Side-chain replacements in a nanobody against a Hyella patelloides protein

The target is a putative transcriptional regulator from Hyella patelloides, or possibly one domain of it: MTRKFMNKRKELGLTQRQVAEAVGVTVQTVSNWETGLYNPKLTLEQVDKLCQVLQSDIKEVKEMFVS

The starting binder is a 126-residue nanobody: QVQLVESGGGLVQAGGSLRLSCAASGRTDSISSTGWFRQAQGKEREFVATINFDIKLTYYTNSVKGRFTISRDDATNTVYLQMNSLKPEDTAIYYCAASESRGPYALTKAEKYDYWGQGTQVTVSS

In silico complex, binder last:
Amino acid sequence: MTRKFMNKRKELGLTQRQVAEAVGVTVQTVSNWETGLYNPKLTLEQVDKLCQVLQSDIKEVKEMFVS
Amino acid sequence: QVQLVESGGGLVQAGGSLRLSCAASGRTDSISSTGWFRQAQGKEREFVATINFDIKLTYYTNSVKGRFTISRDDATNTVYLQMNSLKPEDTAIYYCAASESRGPYALTKAEKYDYWGQGTQVTVSS
């Protein structure tokens, strides 16, 4: 099972490390988001950074983490 | 206001390299991102690359990934596009553009950019 988040990251040409550093989480956290092990639990600032990273608004980002 | 001046365009053989510069002047502290677009004869303007100054990430259209690199020199308010392994299909007028949008997303869309340069011609011959 592949989350839409991983597809979007790859489409944008970003590594897991680039996402992690911009959002302020570990690379392992980003990996766990992609495998479906964990959902993001972020501060408002981190959500803002995630939206910027993914070039997407909050509604679009939320959809990337649902099945 | 912000003024953008492109330079570095020219004629180059396929396989060659060029480095485009986008120098910003004026109220440059309001700029949150700078990108490059191009327009080939008879085609619509298309996104090439952009850099988001806040999160320090770069984005590229698929046809230039691995060949083009966008970068920023904070000290000179200049953004560069290093173009390697150039192909005839890269021939176009290249425009730099700057955005003042806070928290900028959708930077592949030209309408998200507030200021535009005059353009510089890049011609790649076989």

The site combines helical target residues, including L12, Q18 and C51 to V53, with loop residues L14 and Q55 to D57. The binder's CDR2 lies against L12, L14, Q18, Q52, V53 and Q55, while its CDR3 runs along Q55 to D57. Numbering is sequential along each chain and follows no antibody scheme.

All structures and binding changes here are computed, with a model judging predicted interfaces, and none is measured. Each step modifies the baseline, meaning the best design so far.

1. S33→A changes a CDR1 serine that has no steady contact with the target. It would seem that this leaves predicted affinity higher, and A33 joins the baseline. Alanine makes no steady contact either, so the interface offers no direct explanation.

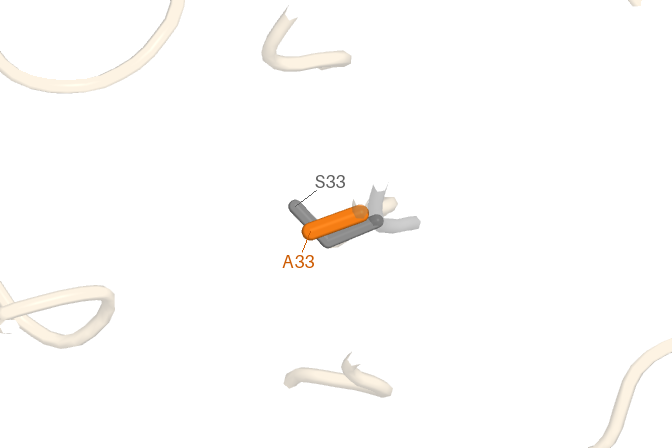
S33→A, with no target residue near enough to draw; close-ups show the old side chain in gray, the new one in orange and target residues in blue. Only one of the repeated predictions is pictured each time, with dashes for its possible hydrogen bonds; a bond that most other predictions lack is treated as absent in the text.

2. Y105→V removes a CDR3 ring that rests against target Q55, S56 and D57. In the model, this likely makes the nanobody a looser binder, so Y105 stays. Valine only grazes Q55. Binder P104 gains contact with target C51 and S56, but binder N52 and Y59 lose their hydrogen bonds to target Q52. In this setting, the smaller side chain may let the interface shift unfavorably.

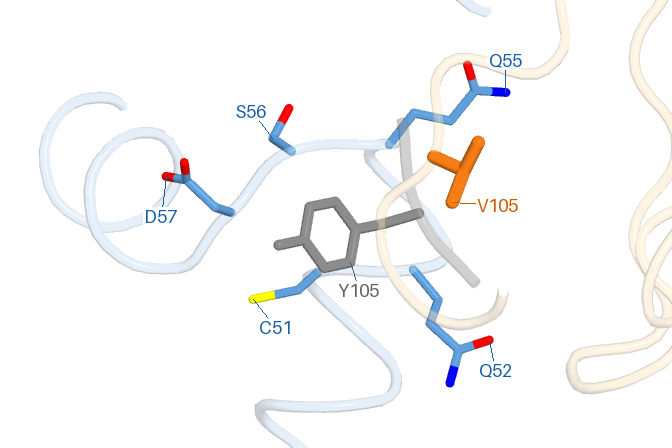
Y105→V beside target C51, Q52, Q55, S56 and D57.

3. Y59→F takes the hydroxyl off a CDR2 tyrosine that packs against target L12, L14 and Q55 and hydrogen-bonds to the backbone of Q52 and V53. Following this replacement, the binder is predicted to bind less tightly, and the baseline stands. Phenylalanine preserves the packing but cannot form those bonds, which probably explains the cost on this baseline.

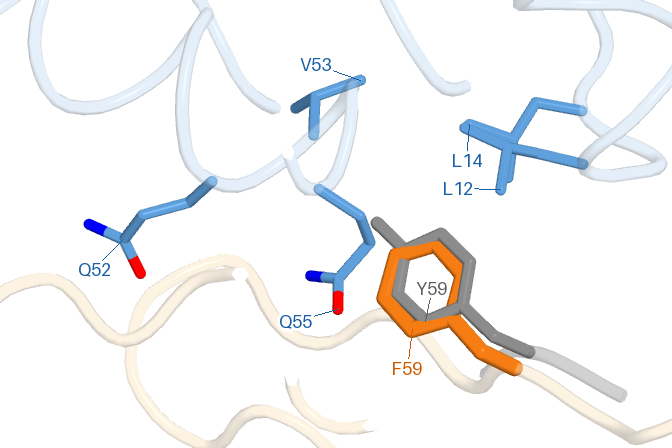
Y59→F among target L12, L14, Q52, V53 and Q55.

4. A106→H enlarges a CDR3 residue whose backbone hydrogen-bonds to target Q55. Next to the baseline, the variant is modelled to bind about equally well, and it is not adopted. Histidine retains that bond, lies against target S56 and D57, and hydrogen-bonds to E60. These polar additions may only repay the cost of displacing water.

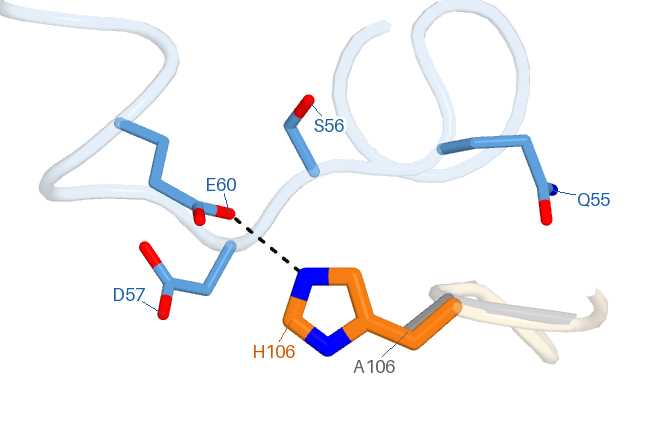
A106→H near target Q55, S56, D57 and E60.

5. N52→S, Y59→F and P104→V come together. Binder N52 hydrogen-bonds to target Q52, Y59 has its packing and backbone bonds, and P104 at this stage just brushes Q52 and Q55. The variant should, by prediction, bind less tightly, so it is set aside. S52 hardly reaches Q52, F59 retains only its Q55 contact, and V104 remains marginal. Lost hydrogen bonds and packing plausibly contribute, though the blame cannot be apportioned.

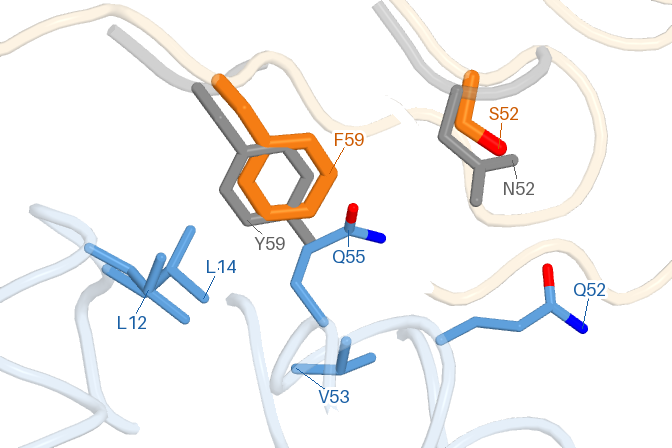
Y59→F and N52→S with target L12, L14, Q52, V53 and Q55.

6. L57→Y replaces a CDR2 leucine nestled against target L14, Q18 and V53. The way I see it, this is a large predicted loss for binding, and L57 remains. The model cannot place the variant with confidence, so its contacts are unknown. A long, rigid ring may be too bulky for this largely nonpolar spot.

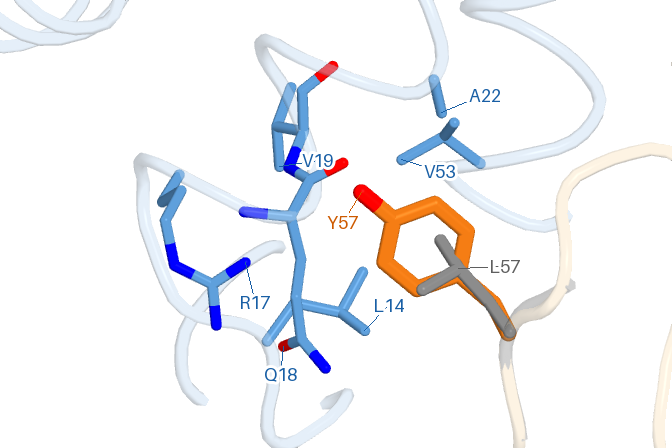
L57→Y, overlaid on the earlier design's pose, with target L14, R17, Q18, V19, A22 and V53.

7. R102→S, Y105→V and A106→H all fall in CDR3. R102 has no steady target contact, Y105 covers target Q55 to D57, and A106 bonds to Q55 through its backbone. It would seem that the trio leaves predicted affinity higher, and all three enter the baseline. V105 now settles against target C51, Q52, Q55 and S56. H106 bonds to Q55 and E60, the P104 backbone bonds to Q55, and S102 stays out of contact. Neither V105 nor H106 helps alone, so the loop may seat differently in combination. R102→S is not tested separately, and no single replacement can take the credit.

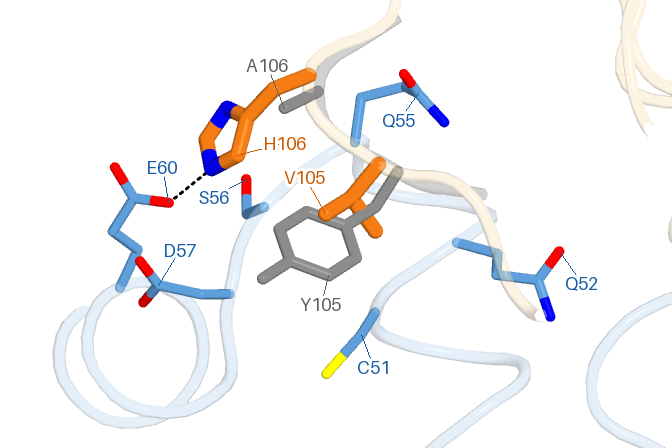
Y105→V and A106→H alongside target C51, Q52, Q55, S56, D57 and E60.

8. T108→F puts an aromatic ring at a CDR3 position with no steady target contact. This likely makes the nanobody a tighter binder in the model, and F108 is carried forward. The ring reaches target L12 and Q55, while binder H106 gains contact with S56. Covering more of the nonpolar L12 side chain is a plausible source of the gain.

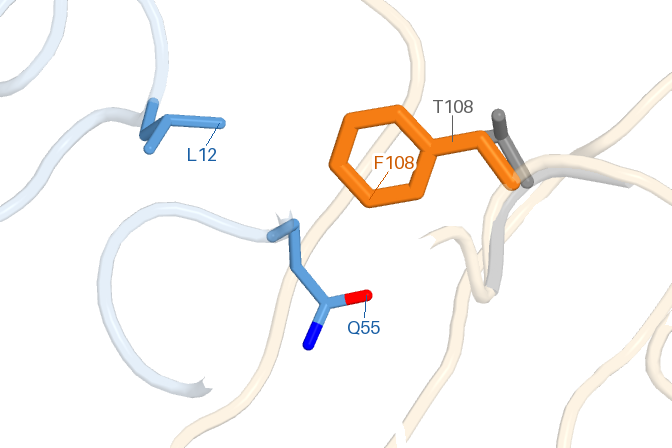
T108→F next to target L12 and Q55.

9. Y59→F returns on the updated baseline, where tyrosine still packs against target L12, L14 and Q55 and bonds to the Q52 and V53 backbone. Following the replacement, the binder is expected to bind about as tightly as before, and Y59 stays. The bonds vanish again and binder F108 leaves Q55, but binder I55 picks up target K49. The hydroxyl's value appears to depend on context, perhaps mattering less with the remodelled CDR3.

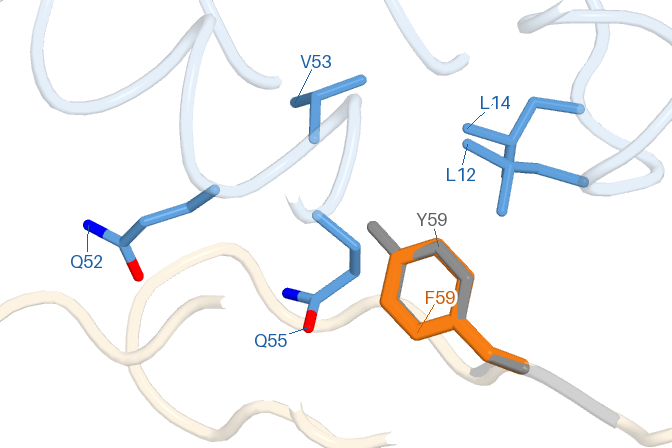
Y59→F with target L12, L14, Q52, V53 and Q55.

10. I55→R introduces a charge where a CDR2 isoleucine sits against target A22, Q52 and V53. Next to the baseline, the variant is predicted to bind far worse, and it is dropped. Arginine lies against target E21 and A22 and bonds to the E21 backbone, abandoning Q52 and V53. Binder D54 also loses its bond to Q52, and L57 loses L14. A long, charged side chain seems to unsettle this hydrophobic cluster.

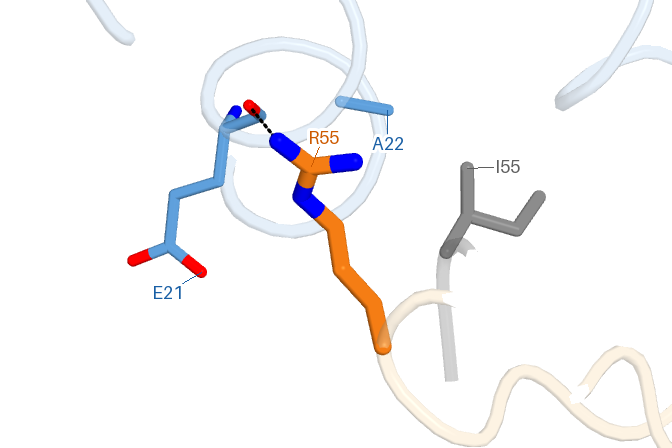
I55→R near target E21 and A22, with the old binder overlaid on the new pose.

11. P104→L replaces a CDR3 proline whose backbone bonds to target Q55. The variant should bind less tightly according to the model, so proline is retained. Leucine preserves the bond and touches target Q52, but binder V105 loses Q52 and H106 loses S56. Proline's rigidity may help hold these neighbors in place.

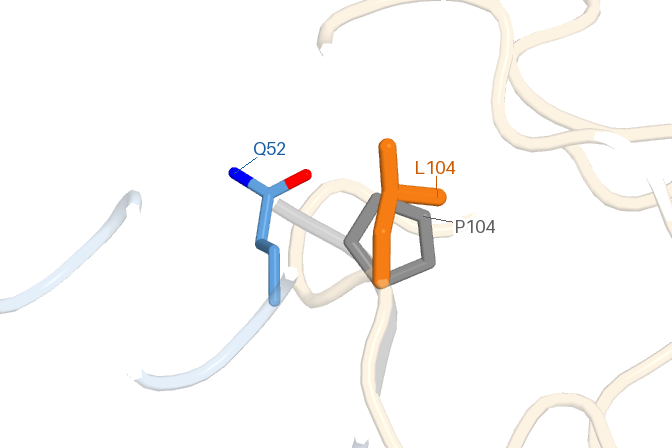
P104→L beside target Q52.

12. D54→S removes a CDR2 charge. The aspartate forms a salt bridge with target K49 and both touches and hydrogen-bonds to Q52, but sits close to the like-charged D48. The way I see it, this is a non-event for predicted binding, and D54 stays. Serine hydrogen-bonds to K49 alone. Relief from repulsion may offset the lost attractions.

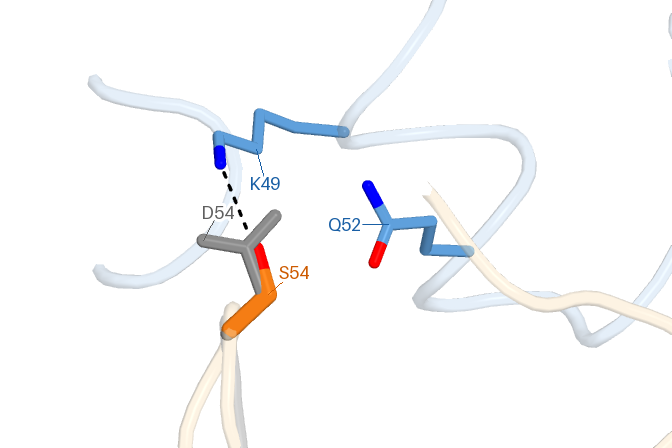
D54→S near target K49 and Q52.

13. S32→N, D54→S and Y59→F are combined. CDR1's S32 has no steady target contact, D54 engages target K49 and Q52, and Y59 has its usual packing and backbone bonds. It would seem that the set leaves predicted affinity lower, and the baseline holds. N32 makes no steady contact, S54 bonds to K49 and Q52, and F59 keeps only its packing. The latter two replacements are each about neutral on this baseline, so small costs may add up, or N32 may act indirectly. The contacts do not settle it.

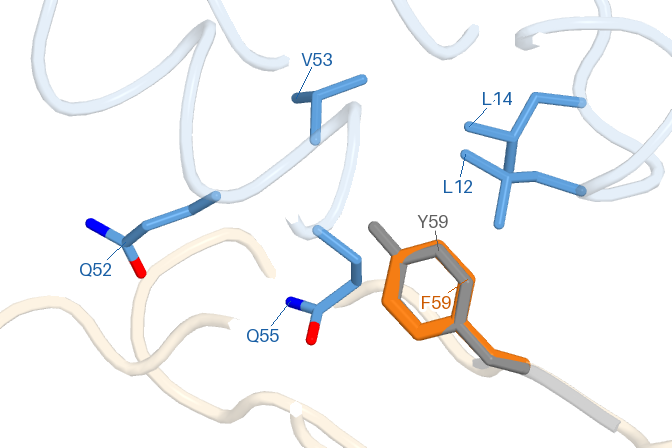
Y59→F amid target L12, L14, Q52, V53 and Q55.

14. D54→G deletes the side chain that engages target K49 and Q52 next to D48. In the model, this likely makes the binder neither tighter nor looser, and it is not taken up. Glycine has no steady target contact, which supports the idea that the aspartate's attractions and repulsion roughly cancel.

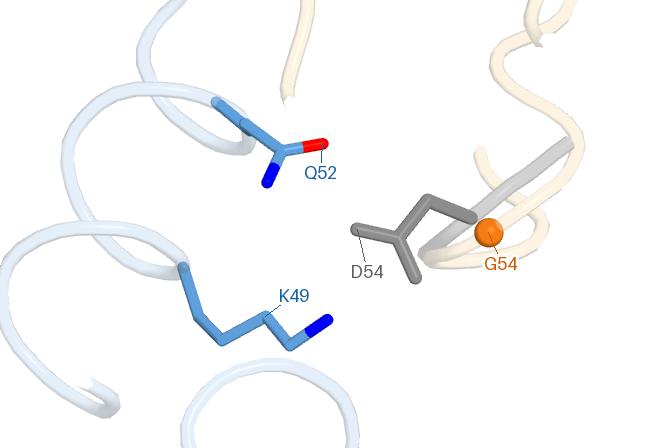
D54→G with target K49 and Q52.

15. L57→Y, V105→L and F108→I alter both loops. L57 contacts target L14, Q18 and V53; V105 contacts C51, Q52, Q55 and S56; and F108 contacts L12 and Q55. Following these replacements, the binder is predicted to bind far less tightly, and none is kept. No reliable pose emerges. L57→Y has the same effect alone in step 6, making it the chief suspect and leaving the other two unjudged.

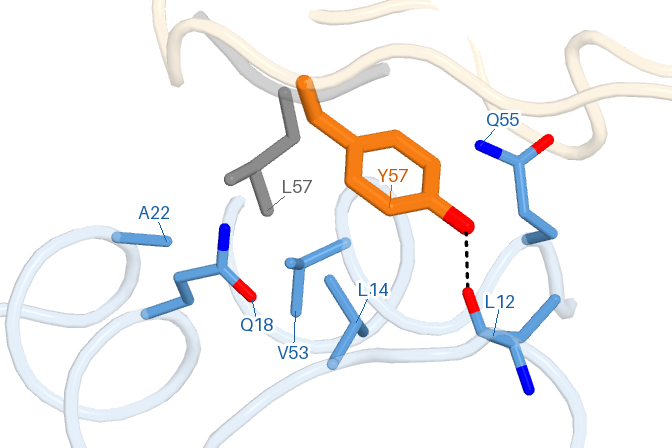
L57→Y with target L12, L14, Q18, A22, V53 and Q55.

16. L107→W enlarges a CDR3 leucine that packs against target Q55 and bonds to it through the backbone. Next to the baseline, the variant is computed to bind far worse, so L107 stays. Tryptophan keeps both interactions, but binder P104 loses its bond to Q55 and F108 loses its contact there. The bulky ring may distort the loop around this glutamine.

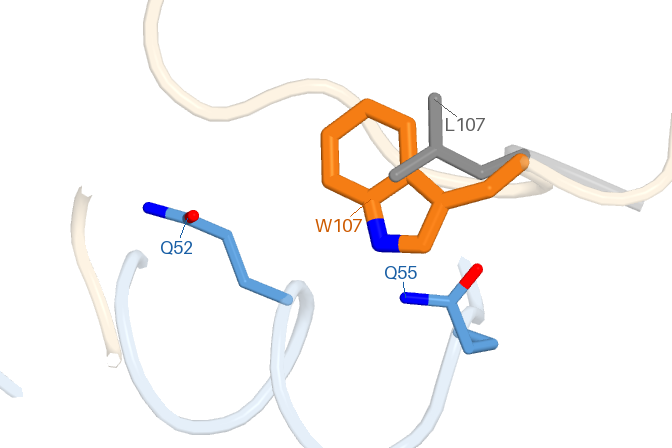
L107→W beside target Q52 and Q55.

The best design is the baseline from step 8, carrying S33→A, R102→S, Y105→V, A106→H and T108→F. Its interface is modelled with confidence, and it is predicted to bind far better than the start: QVQLVESGGGLVQAGGSLRLSCAASGRTDSISATGWFRQAQGKEREFVATINFDIKLTYYTNSVKGRFTISRDDATNTVYLQMNSLKPEDTAIYYCAASESSGPVHLFKAEKYDYWGQGTQVTVSS

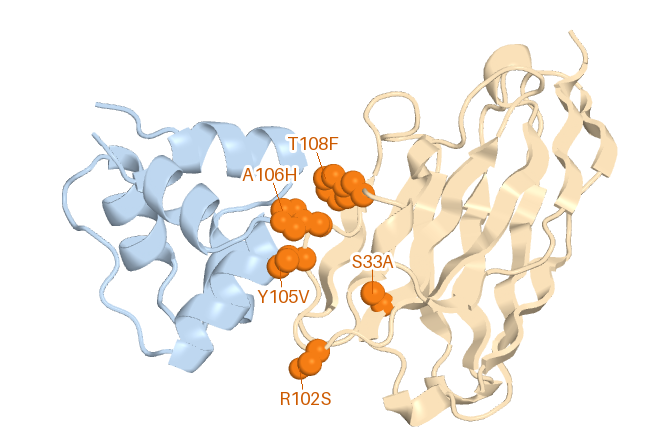
The final complex, with the target in pale blue, the binder in pale orange and side chains that differ from the start as orange spheres.

For this target, the predictions favor a CDR3 fitted closely around target Q55, with backbone hydrogen bonds from binder P104, H106 and L107. They prefer proline at 104, leucine at 107 and phenylalanine at 108, reaching target L12. V105 and H106 are favored only as a package with S102, and alanine is preferred at 33 for reasons the contacts leave open.

In CDR2, they favor the aliphatic I55 and L57 against target L14, Q18, A22 and V53, and an aromatic ring at 59 over L12 and L14. Tyrosine is the safer choice there, since removing its hydroxyl is at best neutral. Binder N52 and framework K65 retain hydrogen bonds to target Q52 and the E11 backbone, though neither is tested alone, and position 54 tolerates serine or glycine. The predictions argue most strongly against arginine at 55, tyrosine at 57 and tryptophan at 107, where charge or extra bulk appears to disrupt the fit.